Designing an antibody Fv against phenol hydroxylase

A lone cysteine sits in a helix of our target, a phenol hydroxylase sequence from Pseudomonadota.

The target reads: MMSKEKFLKYVHVTGLQSNKFIEFDFAIGDPLLYVELILPIDQFQVFCAKNKVLFLTPEQVKEVDYDRLKWRYGSPGELEEA

The starting antibody Fv reads: VH: EVQLQESGPSLVKPSQTLSLTCSVTGDSMSSEILSWIRKFPGNKLEYMGYIFDDGDTFYHPSLKSRISITRDTSKNQYYLQLNSVTTEDTATYYCARYFMDYWGQGTSVTVSS VL: DIVLTQSPATLSVTPGDSVSLSCRASQSLYYNLHWYQQKSHESPRLLIKYVAFRSSGIPSRFSGSGSGTDFTLSINSVETEDFGMYFCQQISPSLTTFGGGTKLEIK

Co-folded model of the target and the binder:
């Protein structure tokens, strides 16, 4: 199998901590398969640059947010009752 | 501390190529991701593009056919080339670090006959 | 392209006033927004990163807030050195854009 030459790397900033740290989701290939990370702001800037990250598009953010709610509360039908 | 300085001609004729240099000091070798930004008369800022430390570039789509950003790692210099300029390219040109926390002082370029 | 609309275009104030500058985005940005100041004959200066983080050396009278599409830069007790242009920027490696700016001027 020929490998794809690049996996796109995605970042979504999700929070700010103590005015010194950025909380963010980082994903390779699939924005839904992310890990939650935290870095000091300057290290976050270096991380994004070195990894040539893409920030999530608005549609990708909606997909991640929907998936996060589904995971937390079960199926979409259950979310509608909450 | 990183310092950036733009240099190049202040006057360019229409249809010519605008060539600018950004010199970076106070930094270790080849760690910068450098952006070019311009400010038009009337205070409108336009992000033009950037170059990664491995040489990959990204350009604003409206400029993609005319712009080239390159670098010389041995001199710690970055270059902007804008082809086929018109009077609409008259602006102050800045180089800046990728996240724009350090900007050069800017160089004013007029495109005029 | 993501359009950033800054309002008002010009804000005339007396030193000591507290003011708020608005930046509205055409699409949700979450926290991916910066604020810059540019005084006459100077280069832009990064004031606020990621909506709310003051850049190094920025006085505490500057603060940022908001998320999604509506963002605010607040200046508590404007000083004479604060007059100039203020720009918001959405941060996207591929499509970063700037707002049209707000001019803060003395009344």
């Amino acid at each position: 199998m020929m490998s794809k030459e690049k996996f796109l790397k995605y970042v979504h900033v999700t929070g700010l901590q103590s005015n010194k740290f950025i909380e963010f989701d980082f994903a390779i290939g699939d924005p839904l398969l992310y890990v939650e990370l935290i870095l000091p702001i300057d290290q976050f800037q270096v991380f994004c640059a070195k990894n040539k990250v893409l920030f999530l598009t608005p549609e990708q953010v909606k997909e991640v947010d929907y998936d996060r709610l589904k995971w937390r509360y079960g199926s979409p039908g259950e979310l509608e009752e909450a | 501390e990183v310092q950036l300085q733009e240099s190049g001609p202040s006057l360019v004729k229409p249809s010519q190529t605008l060539s600018l240099t950004c010199s970076v000091t106070g930094d270790s070798m080849s760690s910068e991701i450098l952006s070019w930004i311009r400010k038009f008369p009337g205070n409108k800022l336009e992000y033009m593009g950037y170059i990664f430390d491995d040489g990959d570039t990204f350009y604003h789509p409206s400029l993609k056919s005319r712009i080239s950003i390159t670098r010389d790692t041995s001199k710690n210099q970055y270059y902007l080339q804008l082809n086929s300029v018109t009077t609409e390219d008259t602006a102050t040109y800045y180089c800046a670090r990728y996240f724009m926390d350090y900007w050069g002082q800017g160089t004013s370029v007029t495109v005029s006959s | 392209d993501i359009v950033l609309t800054q309002s008002p275009a010009t804000l005339s104030v007396t030193p000591g006033d507290s003011v708020s500058l608005s930046c509205r985005a055409s699409q949700s940005l979450y926290y991916n927004l910066h604020w810059y100041q540019q005084k006459s004959h100077e280069s832009p200066r990064l004031l606020i990163k990621y909506v709310a983080f003051r850049s190094s050396g920025i006085p505490s009278r500057f603060s940022g807030s908001g998320s999604g599409t509506d963002f605010t830069l607040s200046i508590n007790s404007v000083e004479t050195e604060d007059f100039g242009m203020y720009f918001c920027q959405q941060i996207s490696p591929s499509l970063t854009t700037f707002g049209g700016g707000t001019k803060l001027e003395i009344k």

Nothing here is measured in a laboratory: every structure and every outcome is a computed prediction. HC and LC mark the binder's heavy and light chain residues, numbered sequentially along each chain rather than by an antibody scheme. Each trial edits the template, meaning the best design so far.

Problem: LC Y31F removes a hydroxyl in CDR-L1. The starting design cannot be placed reliably on the target, so the tyrosine's partners are unknown. Does the edit improve predicted binding?

Solution: No, it is roughly neutral. The placement remains uncertain, leaving no contacts to interpret, and the template stays.

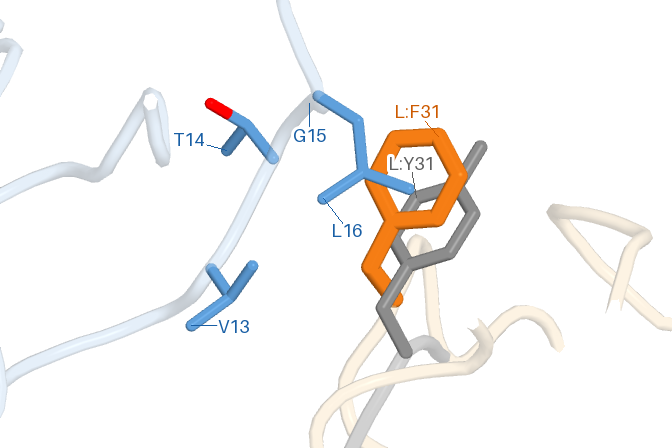
LC Y31F, with the old side chain in gray, the new one in orange, and target V13, T14, G15 and L16 in blue. Dashes in these pictures mark polar contacts in a single prediction; some don't hold up in repeat predictions, and the text doesn't count them.

Problem: LC F53M trades a CDR-L2 ring, also without known partners, for a flexible side chain. How does this variant bind compared with the template?

Solution: It is predicted to bind much as the template does. No trustworthy pose emerges, and phenylalanine remains.

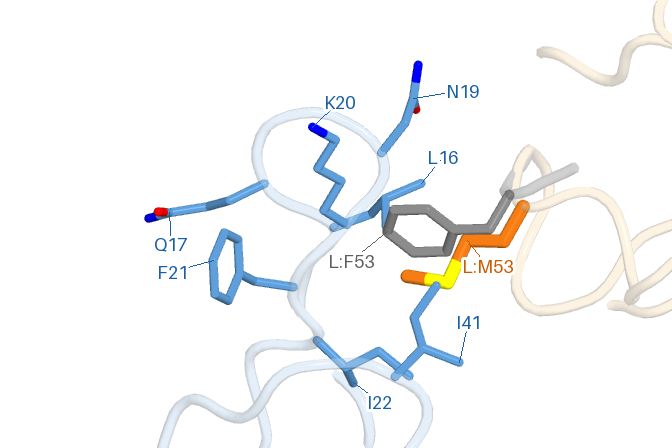
LC F53M, shown with target L16, N19, K20, I22 and I41.

Problem: HC F52Y adds a hydroxyl to a CDR-H2 ring whose contacts are likewise unknown. Does it weaken or strengthen the modelled association?

Solution: It strengthens it in the prediction, and this variant becomes the template. A credible pose appears, with the tyrosine against target K52. A ring with a polar tip may suit lysine, which has a hydrocarbon stem and a charged end.

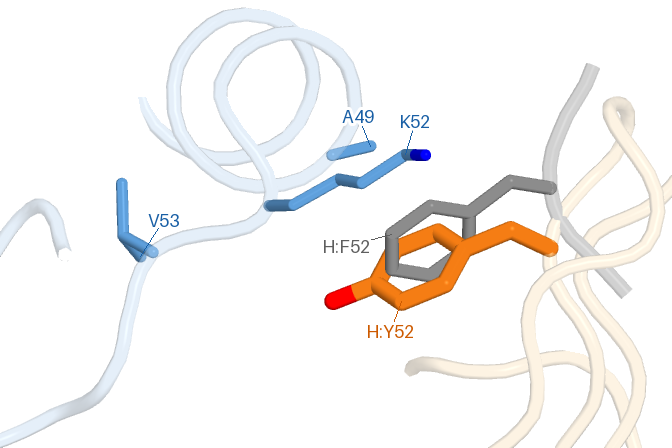
HC F52Y, shown with target A49, K52 and V53.

Problem: HC F99D puts a short acid in CDR-H3, where phenylalanine rests on Q45 in a target helix. Can you tell whether it damages the interface?

Solution: No damage is predicted, and binding likely holds. Aspartate only grazes target Q45, which suggests that the ring's contact is worth little. The edit is not kept.

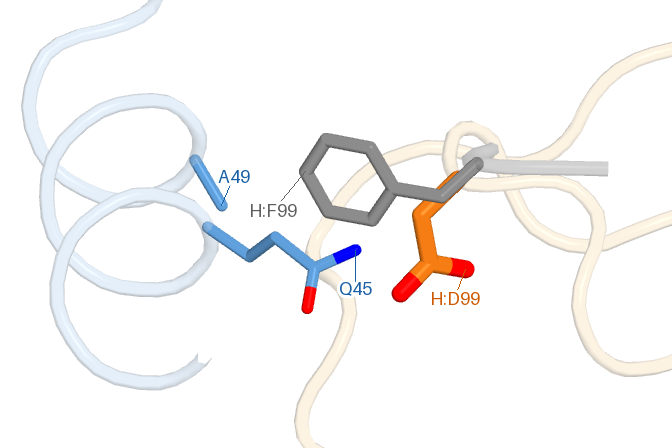
HC F99D, shown with target Q45 and A49.

Problem: LC S92Q lengthens a CDR-L3 serine that has no lasting contact with the target. Does it improve binding?

Solution: No, the computed effect is about neutral, and serine stays. Glutamine brushes the target loop from F55 to P58, while LC Y50 leaves target I41 and LC F53 leaves target F21 and I22. Extra reach alone seems insufficient.

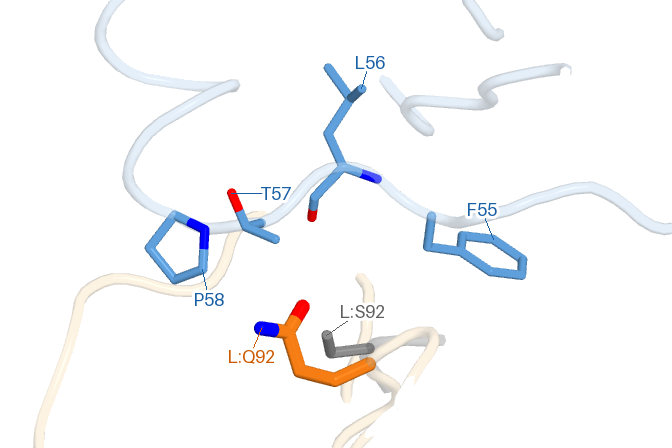
LC S92Q, shown with target F55, L56, T57 and P58.

Problem: HC F99N replaces the ring lying on target Q45 with a small amide. How would you describe its binding beside the template's?

Solution: Expected binding is about the same, so the template stands. Asparagine keeps the contact with target Q45, and HC Y98 now meets target A49. Touching Q45 apparently requires no aromatic ring.

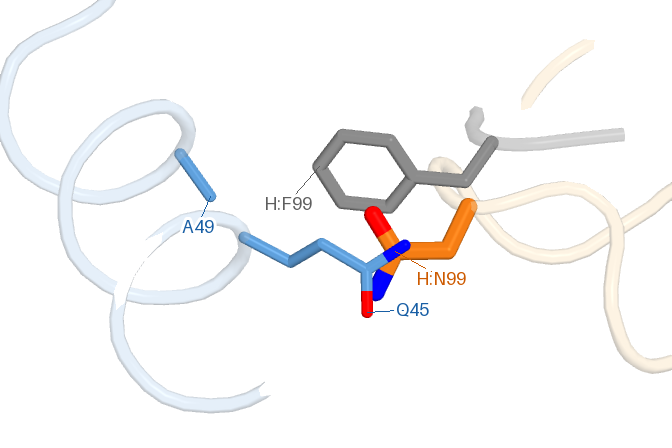
HC F99N, shown with target Q45 and A49.

Problem: LC L29F enlarges a CDR-L1 leucine that makes no consistent target contact. Does it weaken or strengthen the association?

Solution: It does neither in the model, and leucine is retained. Phenylalanine also fails to engage the target. Elsewhere LC L95 gains target T57, while LC Y50 and LC F53 lose some packing, changes that may offset one another.

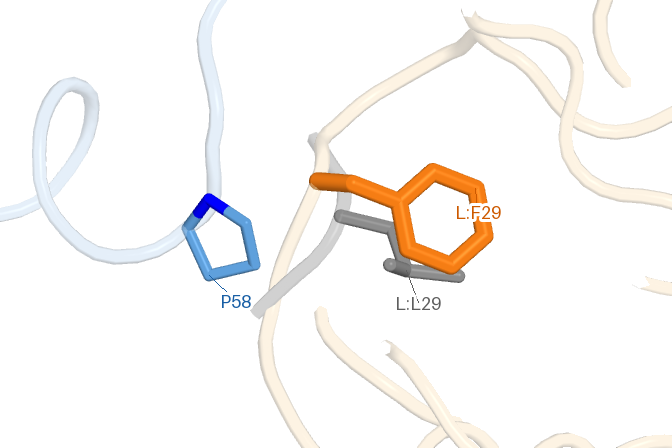
LC L29F, shown with target P58.

Problem: HC F99H exchanges the phenylalanine on target Q45 for a smaller, polar ring. Does the interface suffer?

Solution: No, predicted binding holds. Histidine lies against target Q45 and hydrogen bonds to its backbone, but that bond may merely repay the cost of displacing water. The template is unchanged.

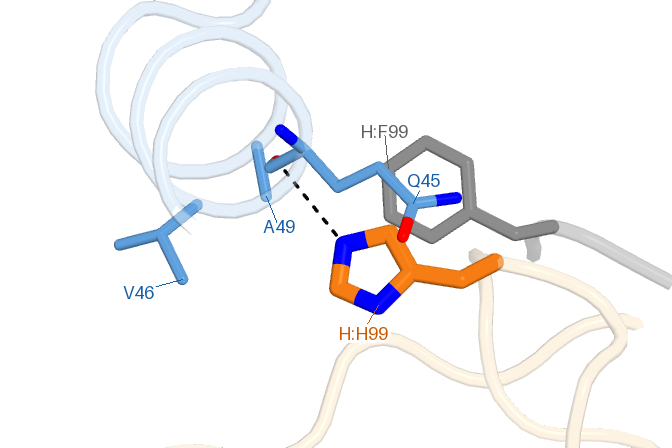
HC F99H, shown with target Q45, V46 and A49.

Problem: LC P93V replaces a CDR-L3 proline that sits against target L54 and F55. Does it improve binding?

Solution: Yes, predicted binding improves, and valine is carried forward. It sits farther along the target loop, on L56, T57 and P58. CDR-L1 readjusts too: LC Y30 moves from target V61 to T14, and LC N32 takes over target V13 from LC Y31, hydrogen bonding to its backbone. LC I2 loses target P58. Valine plausibly frees the backbone from proline's constraint while preserving a compact nonpolar surface.

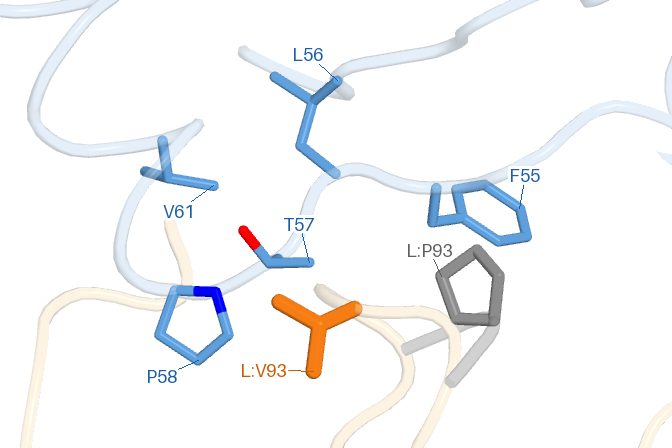
LC P93V, with the old binder laid onto the new pose, shown with target F55, L56, T57, P58 and V61.

Problem: HC Y52F takes the hydroxyl off the CDR-H2 tyrosine resting on target K52. How does this variant compare with the template?

Solution: It is predicted to bind more weakly, so tyrosine stays. The bare ring scarcely reaches target K52. LC K49 also loses its salt bridge to target D42, and LC S94 its hydrogen bond to the target F55 backbone. The hydroxyl probably helps seat the ring, with effects across the interface.

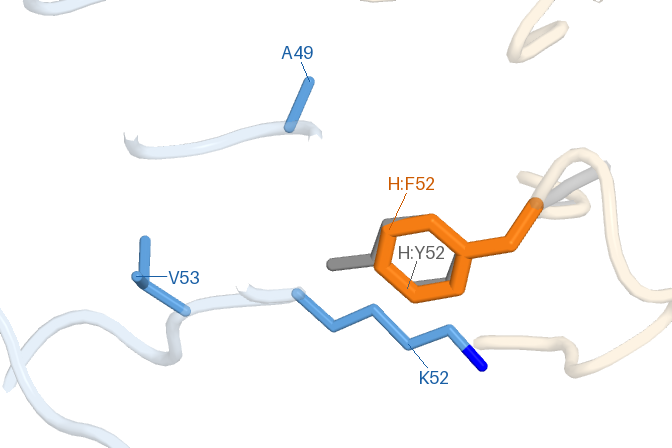
HC Y52F, shown with target A49, K52 and V53.

Problem: LC S92L puts leucine in CDR-L3, where serine now skims target F55 and L56. Does it weaken or strengthen the association?

Solution: It strengthens the computed association and joins the template. Leucine settles on V61 in a target helix, while LC Y50 gains target V13 and LC F53 gains target L16. The salt bridge to target K52 passes from HC D56 to HC D53, LC Q27 leaves target P58, and LC S94 loses its bond to target F55. Since glutamine brings no gain here, albeit on an earlier template, nonpolar contact with the valine is the likely benefit.

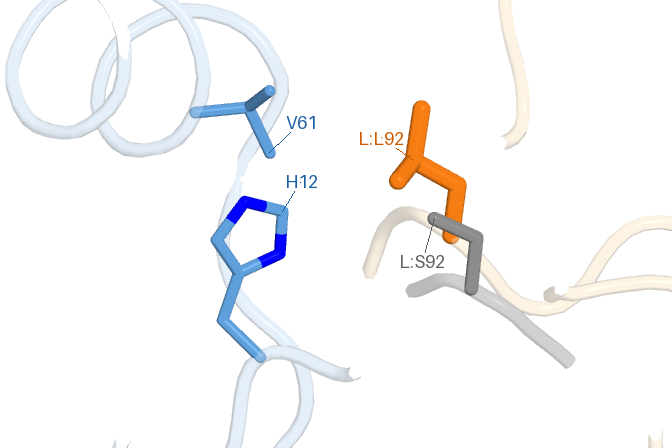
LC S92L, shown with target H12 and V61.

Problem: LC V93Q puts a longer, polar side chain where valine lies against target T57 and P58. Can you say whether it damages the interface?

Solution: Yes, predicted binding suffers badly, and the edit is dropped. Glutamine keeps target P58 but loses T57. The backbone pairing of LC S94 with target L56 breaks, although its bond to target F55 returns, and HC F99 leaves target C48. A compact side chain may be needed to hold the two loops in register.

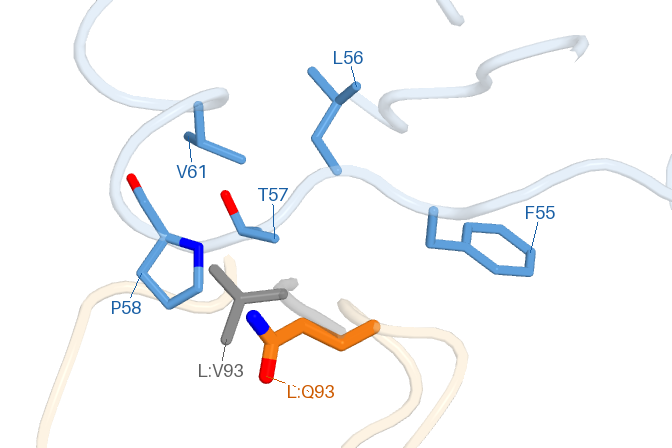
LC V93Q, shown with target F55, L56, T57, P58 and V61.

Problem: LC N32H alters the CDR-L1 asparagine that touches V13 in a target strand and hydrogen bonds to its backbone. Does it improve binding?

Solution: No, it makes predicted binding worse, and asparagine stays. Histidine preserves those interactions and adds packing and a hydrogen bond with target H12. However, LC Y30 loses target T14, and HC D53 loses its salt bridge to target K52. The bulkier ring may gain its contacts at the expense of the wider fit.

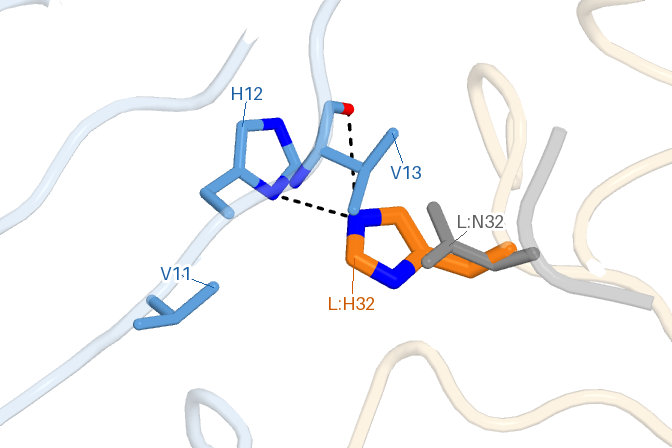
LC N32H, shown with target V11, H12 and V13.

Problem: HC F99Y adds a hydroxyl to the CDR-H3 phenylalanine, which now rests on the target's cysteine, C48. How does the variant bind relative to the template?

Solution: It is predicted to bind far more tightly and becomes the template. Tyrosine fits against target C48, A49 and V53 and hydrogen bonds to the backbones of C48 and V53. HC Y52 gains target L8, HC D54 target K6, and HC Y98 target L54. The long ring probably delivers its hydroxyl to backbone groups where the helix gives way to a loop. Aspartate, asparagine and histidine lack that reach, though their trials use an earlier template.

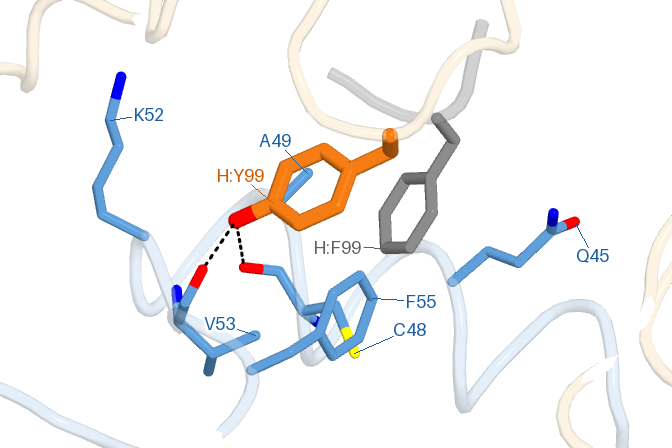
HC F99Y, shown with target Q45, C48, A49, K52, V53 and F55.

Problem: HC Y98F removes the hydroxyl from the neighbouring tyrosine, which covers target L54 and F55 and hydrogen bonds to the F55 backbone. Does it weaken or strengthen the association?

Solution: It does neither, by the prediction, and the template keeps tyrosine. The packing survives, while the hydrogen bond goes, as do the salt bridges from HC D54 and HC D56 to target K6. Here the ring seems to do most of the work.

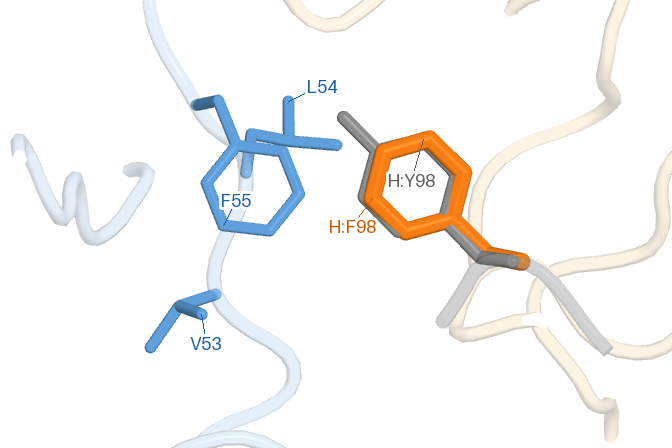
HC Y98F, shown with target V53, L54 and F55.

Problem: LC Y30D places an acid in CDR-L1, where tyrosine spans target H12, T14 and D65 and hydrogen bonds to D65. Does it harm the interface?

Solution: Yes, binding is expected to suffer, so the edit is set aside. Aspartate makes only glancing contact with target H12, V13 and T14. LC N32 loses its packing on target V13 and LC S94 its bond to target F55, though LC I91 now touches F55. Lost ring surface is a likely cause, perhaps compounded by repulsion from target D65.

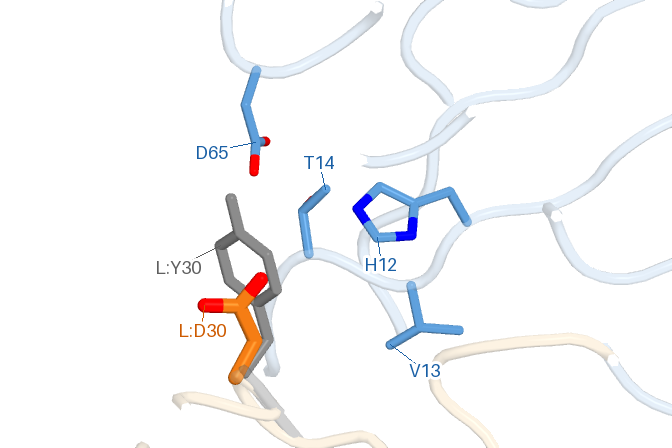
LC Y30D, shown with target H12, V13, T14 and D65.

Problem: LC Y30S replaces that same tyrosine on target H12, T14 and D65 with a small, uncharged residue. Does it improve binding?

Solution: No, modelled binding worsens, and tyrosine remains. Serine hydrogen bonds to the target T14 backbone but gives up the ring's contacts, and HC D54 loses its packing on target K6. Since an uncharged replacement also falls short, the missing tyrosine explains both results better than charge does.

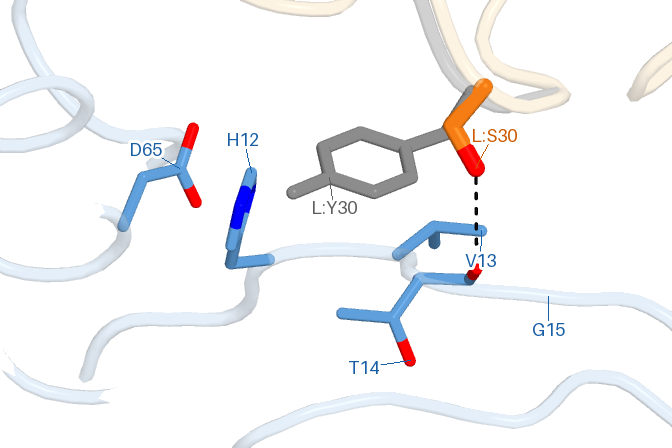
LC Y30S, shown with target H12, V13, T14, G15 and D65.

Problem: LC V93P returns proline to CDR-L3, in place of the valine on target T57 and P58. How does this variant bind compared with the template?

Solution: It is predicted to bind far more weakly, and valine stays. Proline touches only target T57, and the binder shifts. HC Y50 loses target L54, HC Y52 loses target L8, and HC I33 slides from target K52 to A49. New salt bridges from HC D54 and HC D56 to target K52 do not compensate. Proline's rigid backbone probably disturbs how both chains sit.

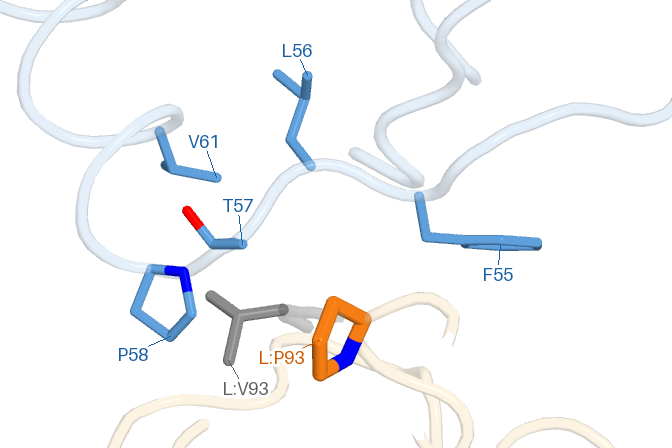
LC V93P, shown with target F55, L56, T57, P58 and V61.

The best design overall carries HC F52Y, HC F99Y, LC S92L and LC P93V. Its interface is modelled with confidence, and its predicted binding is far better than the starting design's.

Its sequence reads: VH: EVQLQESGPSLVKPSQTLSLTCSVTGDSMSSEILSWIRKFPGNKLEYMGYIYDDGDTFYHPSLKSRISITRDTSKNQYYLQLNSVTTEDTATYYCARYYMDYWGQGTSVTVSS VL: DIVLTQSPATLSVTPGDSVSLSCRASQSLYYNLHWYQQKSHESPRLLIKYVAFRSSGIPSRFSGSGSGTDFTLSINSVETEDFGMYFCQQILVSLTTFGGGTKLEIK

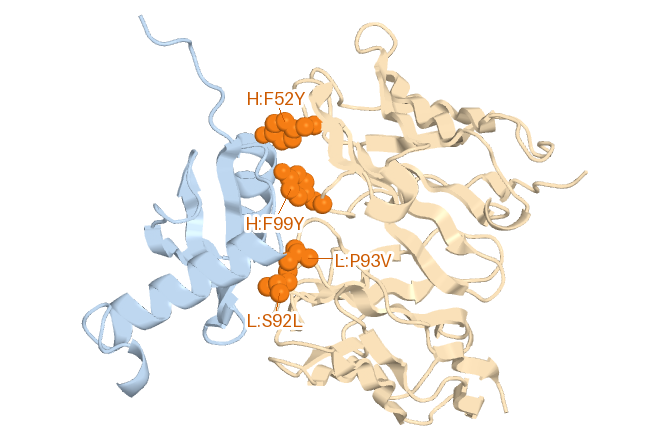
The whole final complex, with the target in pale blue, the binder in pale orange, and the side chains that differ from the start as orange spheres.

What, then, does this target want? The predictions favor a binder that grips the target stretch from C48 to V61 with both chains. They favor tyrosine at HC 99, bonding to the backbone of target C48 and V53, and at HC 52, lying on target L8, K52 and L54 and bonding to the K52 backbone. At HC 98, either tyrosine or phenylalanine serves to cover target L54 and F55.

On the light chain, they favor leucine at LC 92 against target V61 and valine at LC 93 against target T57 and P58, beside the backbone pairing of LC S94 with target L56. Along the target strand from H12 to T14, they prefer a broad tyrosine at LC 30 and a compact asparagine at LC 32. LC Y50 and LC F53 cover the nonpolar surface around target I22, though no trial establishes their worth.

The predictions argue against proline or glutamine at LC 93, small polar residues at LC 30, histidine at LC 32, and phenylalanine at HC 52 or HC 99. An added hydrogen bond or salt bridge is no promise of a gain: the favored side chains fit their own patch while leaving the rest of the interface well seated.